# Antibody Fv substitutions against an Ilumatobacter ABM domain-containing protein

The target is an ABM domain-containing protein from Ilumatobacter.

Target sequence: MTLMLAHEDYVQRGRRNYGQIMLIVAGSIITESGGREPFFNAVQPMVSATREEPGCHEYAFTPDPTDDNRVLLYELWEDQAALDRHFSSAHMADWQEKRKCLAIARASIKKYTISSVADLG

Starting Fv: VH: QVQLVQSGAEVKKPGSSVKVSCKASGGTSNDYTISWVRQAPGQGLEWMGGIILYFGIANYAQKFQGRVTITADESTSTAYMELSSLRSEDTAVYYCARWGQDPNGSTYFDVWGQGTMVTVSS VL: QSVLTQPPSVSGAPGQRVTISCTGGNSNIVKGEGFHWYQQLPGAAPKLLIYGNDKRASGVPDRFSGSQSGTSASLAITGLQADDEADYYCQSDDDKTASDFFGGGTQLTVL

Structure prediction before any mutation:
Amino acid sequence: MTLMLAHEDYVQRGRRNYGQIMLIVAGSIITESGGREPFFNAVQPMVSATREEPGCHEYAFTPDPTDDNRVLLYELWEDQAALDRHFSSAHMADWQEKRKCLAIARASIKKYTISSVADLG
Amino acid sequence: QVQLVQSGAEVKKPGSSVKVSCKASGGTSNDYTISWVRQAPGQGLEWMGGIILYFGIANYAQKFQGRVTITADESTSTAYMELSSLRSEDTAVYYCARWGQDPNGSTYFDVWGQGTMVTVSS
Amino acid sequence: QSVLTQPPSVSGAPGQRVTISCTGGNSNIVKGEGFHWYQQLPGAAPKLLIYGNDKRASGVPDRFSGSQSGTSASLAITGLQADDEADYYCQSDDDKTASDFFGGGTQLTVL
């Protein structure tokens, strides 16, 4: 998909920032029954704006194909400073307000510090 | 150094609510979870729930589902825990604590607030 | 009730070695993440001692050590000192819906 190719390019550029520690933010969000579609509809403006941020190499919310209530999250950030700027952005503030109306039951999200990368294709 | 400073002690009547604050300071990043853990007199530690500070998503222990609300104000780096329909068995010290971040993604509480005593009595 | 089981108390004399066990069911085990230990001195908030089964928190002397085997974890304290007298709690990763993912606690008395 065209979006996946663009993300791959950003990951390769991110690896050229020598001495910086890249970060993955990944996990899942569980909605109440019927809550996943409204979640995806509400999150689109935040995703679009986030993908334009300097230092954002990947930013994706995708459905779990085997669990209708589960959203998978994958983010790749150039460094902690990029992630901190994201959290302070206007589109994140707007998202925080929209999120209050969504039927989110719980989340399990982790930040991973990348120690090495091997290109598998 | 991250420090967690909690609001002061409270005395409440049965049936009322309490809201305890936990302000994080001294850190370089706010992308971590603040959890709430209580301890009744002479008893062990009991996890109540937690909130990912900047994502605003809370997870709750099933025992407290429906009675506890955990929120955050990202602009002040402050988390809040509100416990409603208080009963005498809710008398406890309420701690906030930060989940540590390490390369293996392990979840442990590396920084603790000083605790807030909540006494529920008629 | 706690899913993690600890003995309610242990004791030892100064200079001796004590161990505190923590036994969980399969739901309390997360591969690669492990068990964590906290010390709570009288009147104080808990303090992290050991994380990830065997890693010491900053400032914790090497006479505190942790280990894990299967669904069980152990905290060992060698060279026991009077100011080690405290409550000790184990914690496992990963039951974010359980209020009791801490062990019930172990009171250590130094005789």
């Amino acid at each position: 998909m065209t979006l996946m190719l663009a993300h791959e390019d950003y990951v390769q550029r991110g690896r050229r920032n020598y001495g910086q520690i890249m970060l993955i933010v990944a996990g899942s969000i569980i909605t109440e029954s019927g809550g996943r579609e409204p979640f995806f509809n509400a999150v689109q403006p935040m995703v679009s704006a986030t993908r334009e941020e300097p230092g954002c190499h990947e930013y994706a919310f995708t459905p779990d194909p085997t669990d209708d209530n589960r959203v998978l999250l994958y983010e790749l950030w150039e460094d902690q400073a990029a992630l901190d700027r994201h959290f302070s952005s206007a589109h994140m503030a707007d998202w925080q307000e929209k999120r209050k109306c969504l039927a989110i039951a719980r989340a399990s999200i982790k930040k991973y510090t990348i120690s090495s990368v091997a290109d598998l294709g | 150094q991250v420090q967690l400073v909690q609001s002061g002690a409270e005395v409440k009547k049965p049936g009322s609510s309490v809201k305890v604050s936990c302000k994080a300071s001294g850190g370089t990043s706010n992308d971590y979870t603040i959890s709430w853990v209580r301890q009744a007199p002479g008893q062990g530690l009991e996890w109540m729930g937690g909130i990912i500070l900047y994502f605003g998503i809370a997870n709750y222990a099933q025992k407290f589902q429906g009675r506890v609300t955990i929120t955050a104000d990202e602009s002040t780096s402050t988390a809040y825990m509100e416990l409603s329909s208080l009963r005498s068995e809710d008398t406890a010290v309420y701690y906030c604590a930060r989940w540590g971040q390490d390369p293996n993604g392990s979840t442990y509480f590396d920084v603790w607030g000083q605790g807030t005593m909540v006494t529920v009595s008629s | 009730q706690s899913v993690l089981t600890q003995p309610p108390s242990v004791s030892g004399a100064p200079g001796q070695r004590v161990t505190i066990s923590c036994t969980g069911g399969n739901s309390n085990i997360v591969k690669g993440e492990g068990f964590h230990w906290y010390q709570q001195l009288p009147g104080a908030a808990p303090k992290l001692l050991i994380y990830g089964n065997d890693k010491r928190a900053s400032g914790v002397p090497d006479r505190f050590s942790g280990s894990q085997s299967g669904t069980s974890a152990s905290l060992a304290i060698t060279g026991l000192q009077a100011d080690d007298e405290a409550d000790y709690y184990c914690q496992s990763d990963d039951d974010k819906t359980a209020s009791d993912f801490f062990g019930g606690g172990t009171q250590l008395t130094v005789l």

Every structure here is computed, and every gain, loss or neutral effect is an estimate rather than a measurement.

## CDR-H2 and its surroundings

Step 1. From what the model says, H:Asn30→Arg, H:Phe55→Leu and L:Lys31→Glu together likely enhance binding. (H: and L: mark the binder's chains, each numbered sequentially; unprefixed residues are the target's.) H:Arg30 packs against Phe87, where asparagine has no stable contact. H:Leu55 meets Ile109, and its backbone hydrogen bond goes to Trp95 instead of Arg99. Position L:31 makes no lasting contact either way.

Elsewhere, H:Ser29 gains a hydrogen bond to Asp84 and H:Glu74 reaches Gln96, while L:Glu33 loses its salt bridge to Lys110. The added packing may explain the gain, though no single substitution can be credited. This variant becomes the template, the best design so far and the base for further changes.

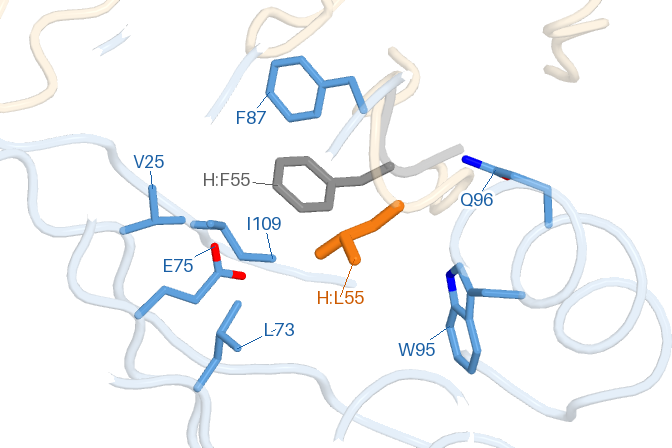
H:Phe55→Leu near Phe87, Trp95 and Ile109, with the old side chain gray, the new one orange and target residues blue. These views use one predicted model apiece and draw its polar contacts as dashes; the text follows the consensus of the predictions, so the two can differ.

Step 2. Relative to the template, H:Leu55→Gln with H:Gly56→Arg makes the predicted interaction much weaker. The variant cannot be placed reliably on the target, so its contacts are unknown. In the template, H:Leu55 lies against Ile109 and the H:Gly56 backbone bonds to Arg99. Glutamine may be too polar for the first site, and arginine brings bulk and positive charge close to a target arginine. Neither is kept.

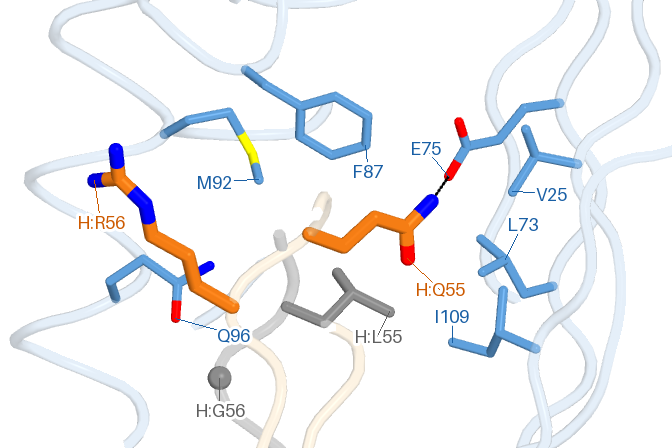
H:Leu55→Gln and H:Gly56→Arg, with Leu73, Gln96 and Ile109 among the target residues drawn.

Step 3. With H:Tyr54→Leu and H:Asn104→Ser, binding drops sharply, per model, and no dependable pose emerges. H:Asn104, in CDR-H3, has no stable contact to lose. H:Tyr54, however, packs against Val25, Glu75, Phe87 and Met92 and hydrogen-bonds to Glu75. Leucine has neither the ring nor the hydroxyl, making it the likelier cause. The template stands.

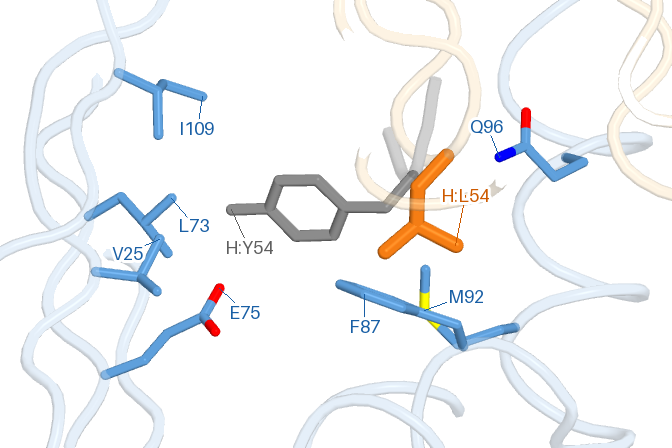
H:Tyr54→Leu, laid onto the earlier design's pose, near Val25, Glu75, Phe87 and Met92.

Step 4. H:Leu55→Val with H:Gly56→Lys is predicted to weaken binding. Valine still touches Ile109, but its backbone bonds to Arg99 instead of Trp95. Lysine keeps the backbone bond to Arg99 and adds packing against Gln96. H:Tyr54 gains Leu83 but loses Met92 and its backbone bond to Gln96, and H:Ser29 lets go of Asp84. A shorter side chain at H:55 and a bulkier one at H:56 may seat the loop less well. Both are discarded.

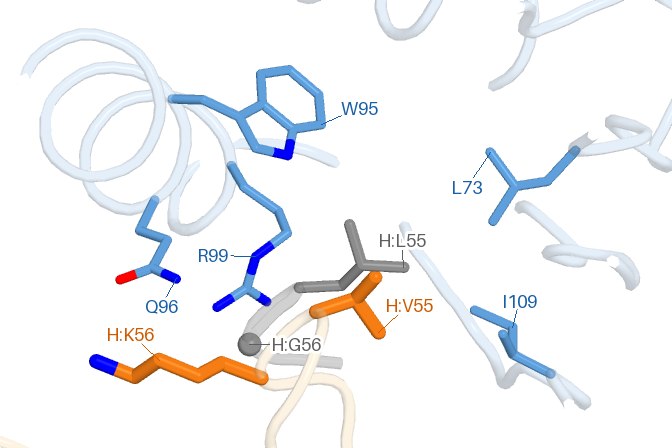
H:Leu55→Val and H:Gly56→Lys beside Trp95, Gln96, Arg99 and Ile109.

Step 5. According to the model, H:Ile52→Leu, H:Tyr54→Ile and H:Leu55→Ile likely diminish binding severely. Again there is no trustworthy pose. In the template, H:Ile52 rests on Ala107 and H:Leu55 on Ile109. These positions stay hydrophobic but change shape, while H:54 loses its ring and its hydroxyl bond to Glu75. Hydrophobicity alone appears insufficient here, and the template is unchanged.

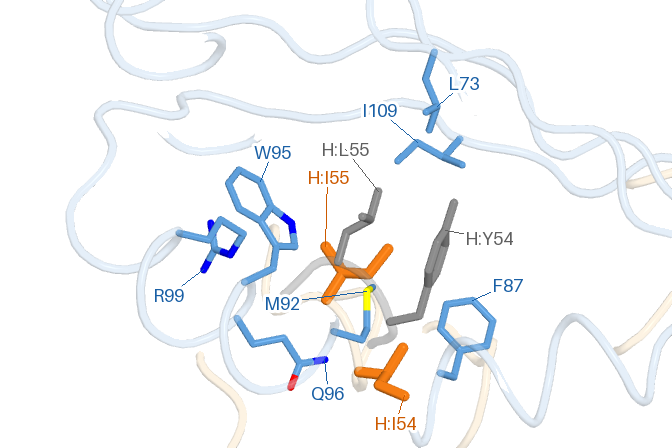
H:Tyr54→Ile and H:Leu55→Ile near Phe87, Met92, Trp95 and Ile109.

## CDR-H3 and the edge of the interface

Step 6. Compared with the template, H:Trp99→Glu, H:Pro103→Asn and L:Val30→Pro make the modelled interaction stronger. None of the new residues holds a stable target contact, and of the old ones only H:Pro103 grazes the target, at Lys111 and Thr113. Elsewhere, L:Lys96 gains a backbone hydrogen bond to Arg106, and H:Tyr54 loses its backbone bond to Gln96. The effect may be indirect, through loop shape. All three are carried forward.

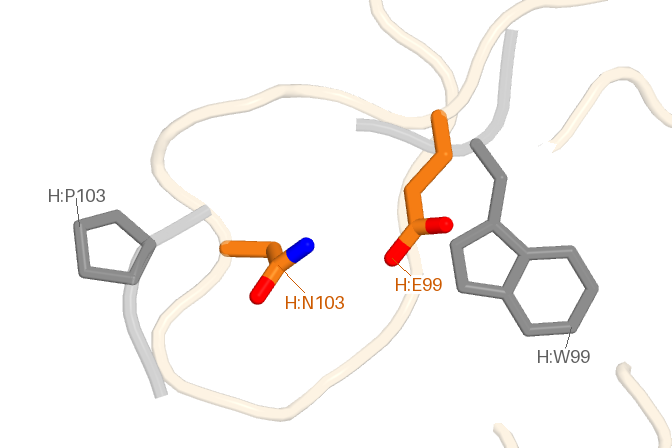
H:Pro103→Asn and H:Trp99→Glu, with the previous binder laid onto the variant's pose and no target residue close enough to draw.

Step 7. On trying H:Ala58→Val and H:Asp110→Glu, computed binding rises. Alanine at H:58 only brushes Ala105, and the larger valine brushes Arg106 as well. Position H:110 has no stable contact before or after. These small differences do not really explain the gain. Both substitutions enter the template.

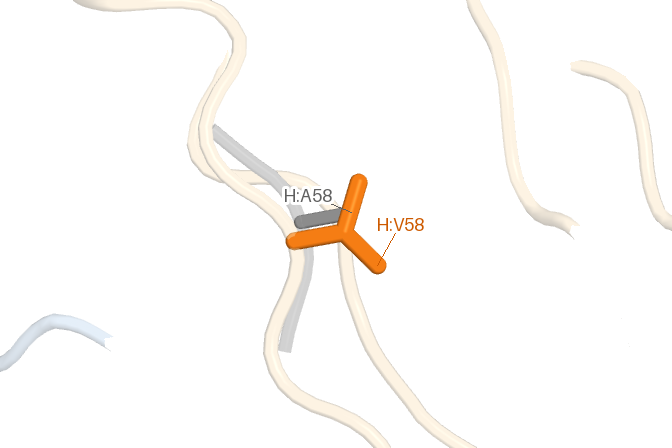
H:Ala58→Val, with no target residue close enough to draw.

## CDR-H1, CDR-H2 and the target's helices

Step 8. H:Leu53→Met, H:Tyr54→Leu and H:Leu55→Tyr have essentially no effect on predicted binding. H:Met53 forms a backbone bond to Gln96, which leucine only skims. At H:54, the template's tyrosine packs against Val25, Glu75, Leu83 and His86 and hydrogen-bonds to Glu75 and His86. Leucine gives these up, instead touching Phe87 and making a backbone bond to Gln96.

Meanwhile, H:Tyr55 hydrogen-bonds to Tyr59 and Glu75. It keeps leucine's contacts with Trp95, Arg99 and Ile109 and adds Phe61, Leu73 and Met92. The new tyrosine plausibly compensates for the lost one, which would explain why H:Leu54 is tolerated here but not in step 3. With no net gain, the template stays.

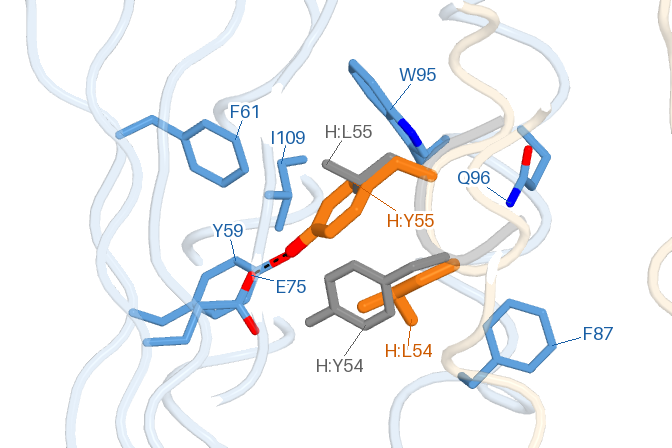
H:Leu55→Tyr and H:Tyr54→Leu among Tyr59, Phe61, Glu75, Phe87 and Trp95.

Step 9. The model indicates that H:Ser29→Ile, H:Tyr54→Ser and H:Val58→Ala likely reduce binding greatly. H:Ile29 loses serine's faint contacts with Gln80 and Asp84, and H:Ala58 no longer grazes Arg106. H:Ser54 touches only Phe87: despite its hydroxyl, it seems too short to reach Glu75 and His86. H:Leu55 also loses its hold on Trp95, although H:Gln101 gains packing against Lys110. Removing the tyrosine without a replacement is the probable main cost. None is retained.

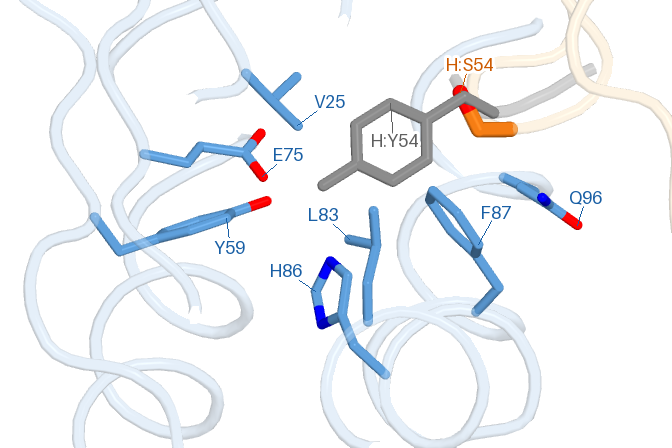
H:Tyr54→Ser with Val25, Glu75, Leu83, His86 and Phe87.

Step 10. Against the template, H:Arg30→Ser with L:Asp95→Ser leaves the predicted interaction neither stronger nor weaker. H:Ser30 still packs against Phe87, so that contact does not require arginine. In CDR-L3, L:Ser95 gives up aspartate's salt bridge to Lys110 and only brushes Ser108. The bridge seems dispensable in this combination. The template keeps its residues.

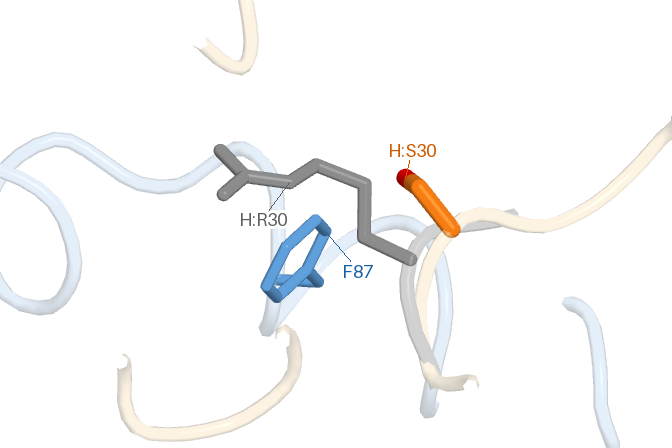
H:Arg30→Ser beside Phe87.

Step 11. With H:Arg30→Ile, H:Leu53→Val and H:Gly105→Asn, binding falls, per model. H:Ile30 touches Asp84 as well as Phe87, and H:Val53 skims Phe87 and Gln96 just as leucine does. H:Asn105 loses glycine's backbone bond to Lys110. H:Tyr54 regains its backbone bond to Gln96, but H:Asp31 loses both its hydrogen bond to Gln80 and its packing against Lys111. The losses at H:31 and H:105 may outweigh the additions. The set is dropped.

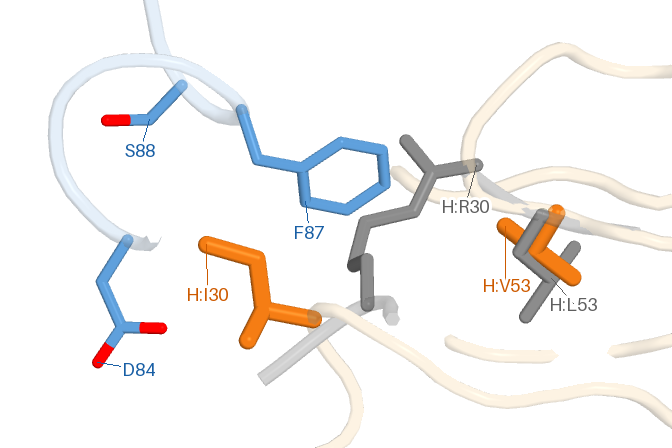
H:Arg30→Ile and H:Leu53→Val near Asp84, Phe87 and Ser88.

## Light- and heavy-chain loops along the target's strands

Step 12. L:Glu33→Gly with L:Gly34→Ser is predicted to improve binding. Neither CDR-L1 position has a stable target contact, before or after. The changes appear in other loops: H:Gln101 packs against Lys110 and hydrogen-bonds to the Lys111 backbone, and L:Asp95 gains a hydrogen bond to Ser108. Moving the flexible glycine and removing a charge may help CDR-H3 and CDR-L3 settle against this strand. The pair joins the template.

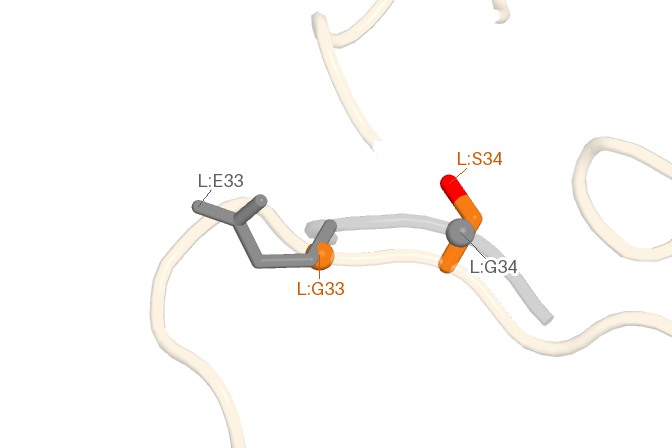
L:Glu33→Gly and L:Gly34→Ser, with no target residue close enough to draw.

Step 13. By the model's estimate, H:Tyr54→Arg, H:Gly56→Asp and H:Ile57→Trp likely diminish binding by a large margin. H:Arg54 forms a salt bridge with Asp84 and keeps Phe87 and Gln96, but abandons Val25, Glu75, Leu83, His86 and Met92. H:Asp56 retains the backbone bond to Arg99. H:Trp57 adds Arg99 to isoleucine's partners, Ile29, Ile104 and Ala107.

The pose shifts, parting H:Arg30 from Phe87, H:Ile52 from Ala107 and H:Leu53 from Gln96. A new salt bridge and extra bulk apparently cannot replace the tyrosine's fit. The template remains.

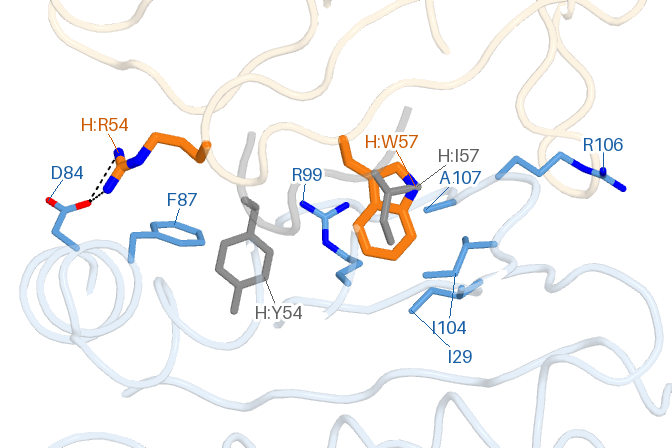
H:Tyr54→Arg and H:Ile57→Trp with Ile29, Asp84, Phe87, Arg99 and Ile104.

Step 14. Relative to the template, H:Leu53→Ile, H:Asn59→Asp and H:Gly105→Met make the computed interaction far weaker. No credible pose results. In the template, H:Leu53 and H:Gly105 make backbone bonds to Gln96 and Lys110, while H:Asn59 packs against Arg106 and hydrogen-bonds to the Ala107 backbone. Aspartate cannot donate a hydrogen bond as asparagine's amide can, and methionine may crowd a site suited to glycine. The causes cannot be separated, and none of the three is kept.

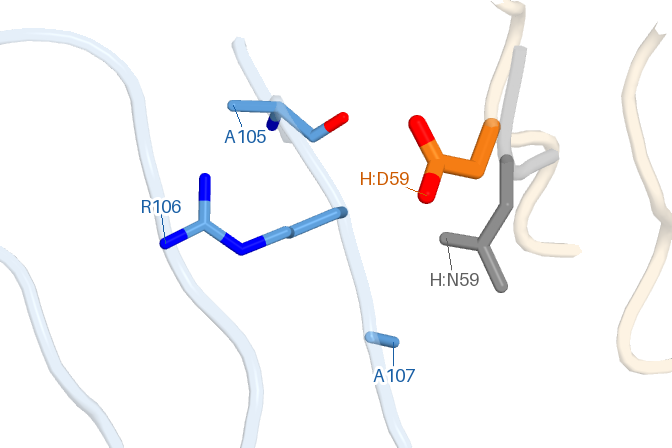
H:Asn59→Asp beside Ala105, Arg106 and Ala107.

Step 15. On trying H:Thr107→Ser and L:Asp100→Glu, binding holds steady, per model. Both are conservative changes in the CDR3 loops, and neither position has a stable target contact in either form. They are not adopted.

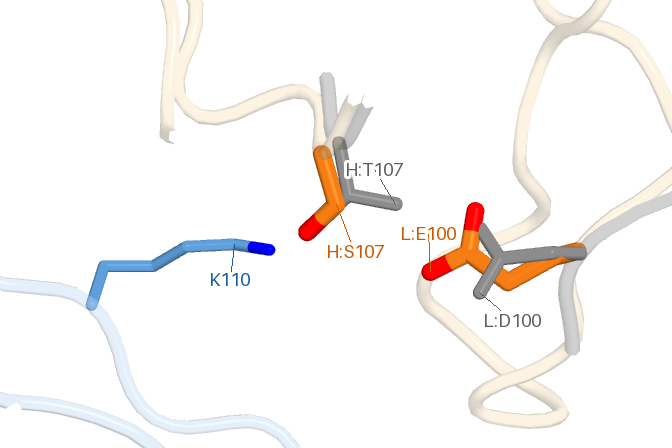
H:Thr107→Ser and L:Asp100→Glu, shown with Lys110.

## The resulting complex

The best design overall is the template from step 12, combining the substitutions of steps 1, 6, 7 and 12. It is predicted to bind much better than the starting Fv, and its interface is modelled with confidence.

Final Fv: VH: QVQLVQSGAEVKKPGSSVKVSCKASGGTSRDYTISWVRQAPGQGLEWMGGIILYLGIVNYAQKFQGRVTITADESTSTAYMELSSLRSEDTAVYYCAREGQDNNGSTYFEVWGQGTMVTVSS VL: QSVLTQPPSVSGAPGQRVTISCTGGNSNIPEGGSFHWYQQLPGAAPKLLIYGNDKRASGVPDRFSGSQSGTSASLAITGLQADDEADYYCQSDDDKTASDFFGGGTQLTVL

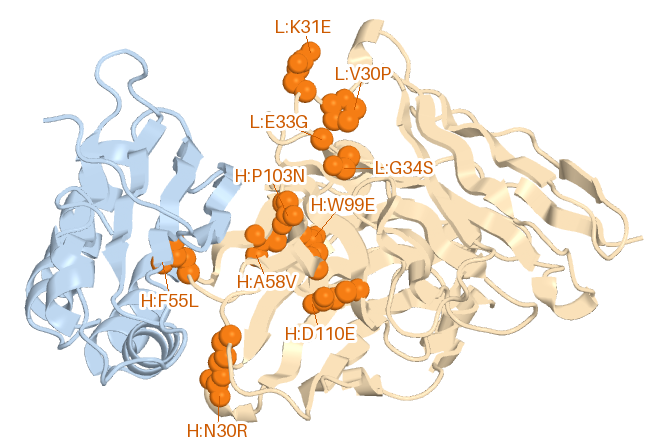
The whole final complex, with the target pale blue, the binder pale orange and side chains that differ from the start as orange spheres.

## What this target wants from a binder

Above all, the predictions favor a CDR-H2 tyrosine that packs between the target's helices and strands and hydrogen-bonds to Glu75. H:Tyr54 does this, also bonding to His86. The only variant that loses it without a predicted penalty has a tyrosine at H:55. Otherwise H:55 suits leucine, against Trp95 and Ile109. The favored loop also keeps glycine at H:56, isoleucines at H:52 and H:57 for the hydrophobic surface around Ala107, and asparagine's amide at H:59.

Around this core, the acidic H:Asp31 engages Gln80 and Lys111, while H:30 can meet Phe87 with arginine or serine. H:Gln101, H:Gly105, L:Asp95 and L:Lys96 line the strand from Arg106 to Lys111, largely through hydrogen bonds. Loop positions with no direct contact are also worth varying, since several predicted gains arise there.

The predictions disfavor removing the tyrosine without a replacement, charged residues at H:56, and replacing H:Gly105, though each is seen only alongside other substitutions. A new contact is of little expected value if it comes with the loss of established ones.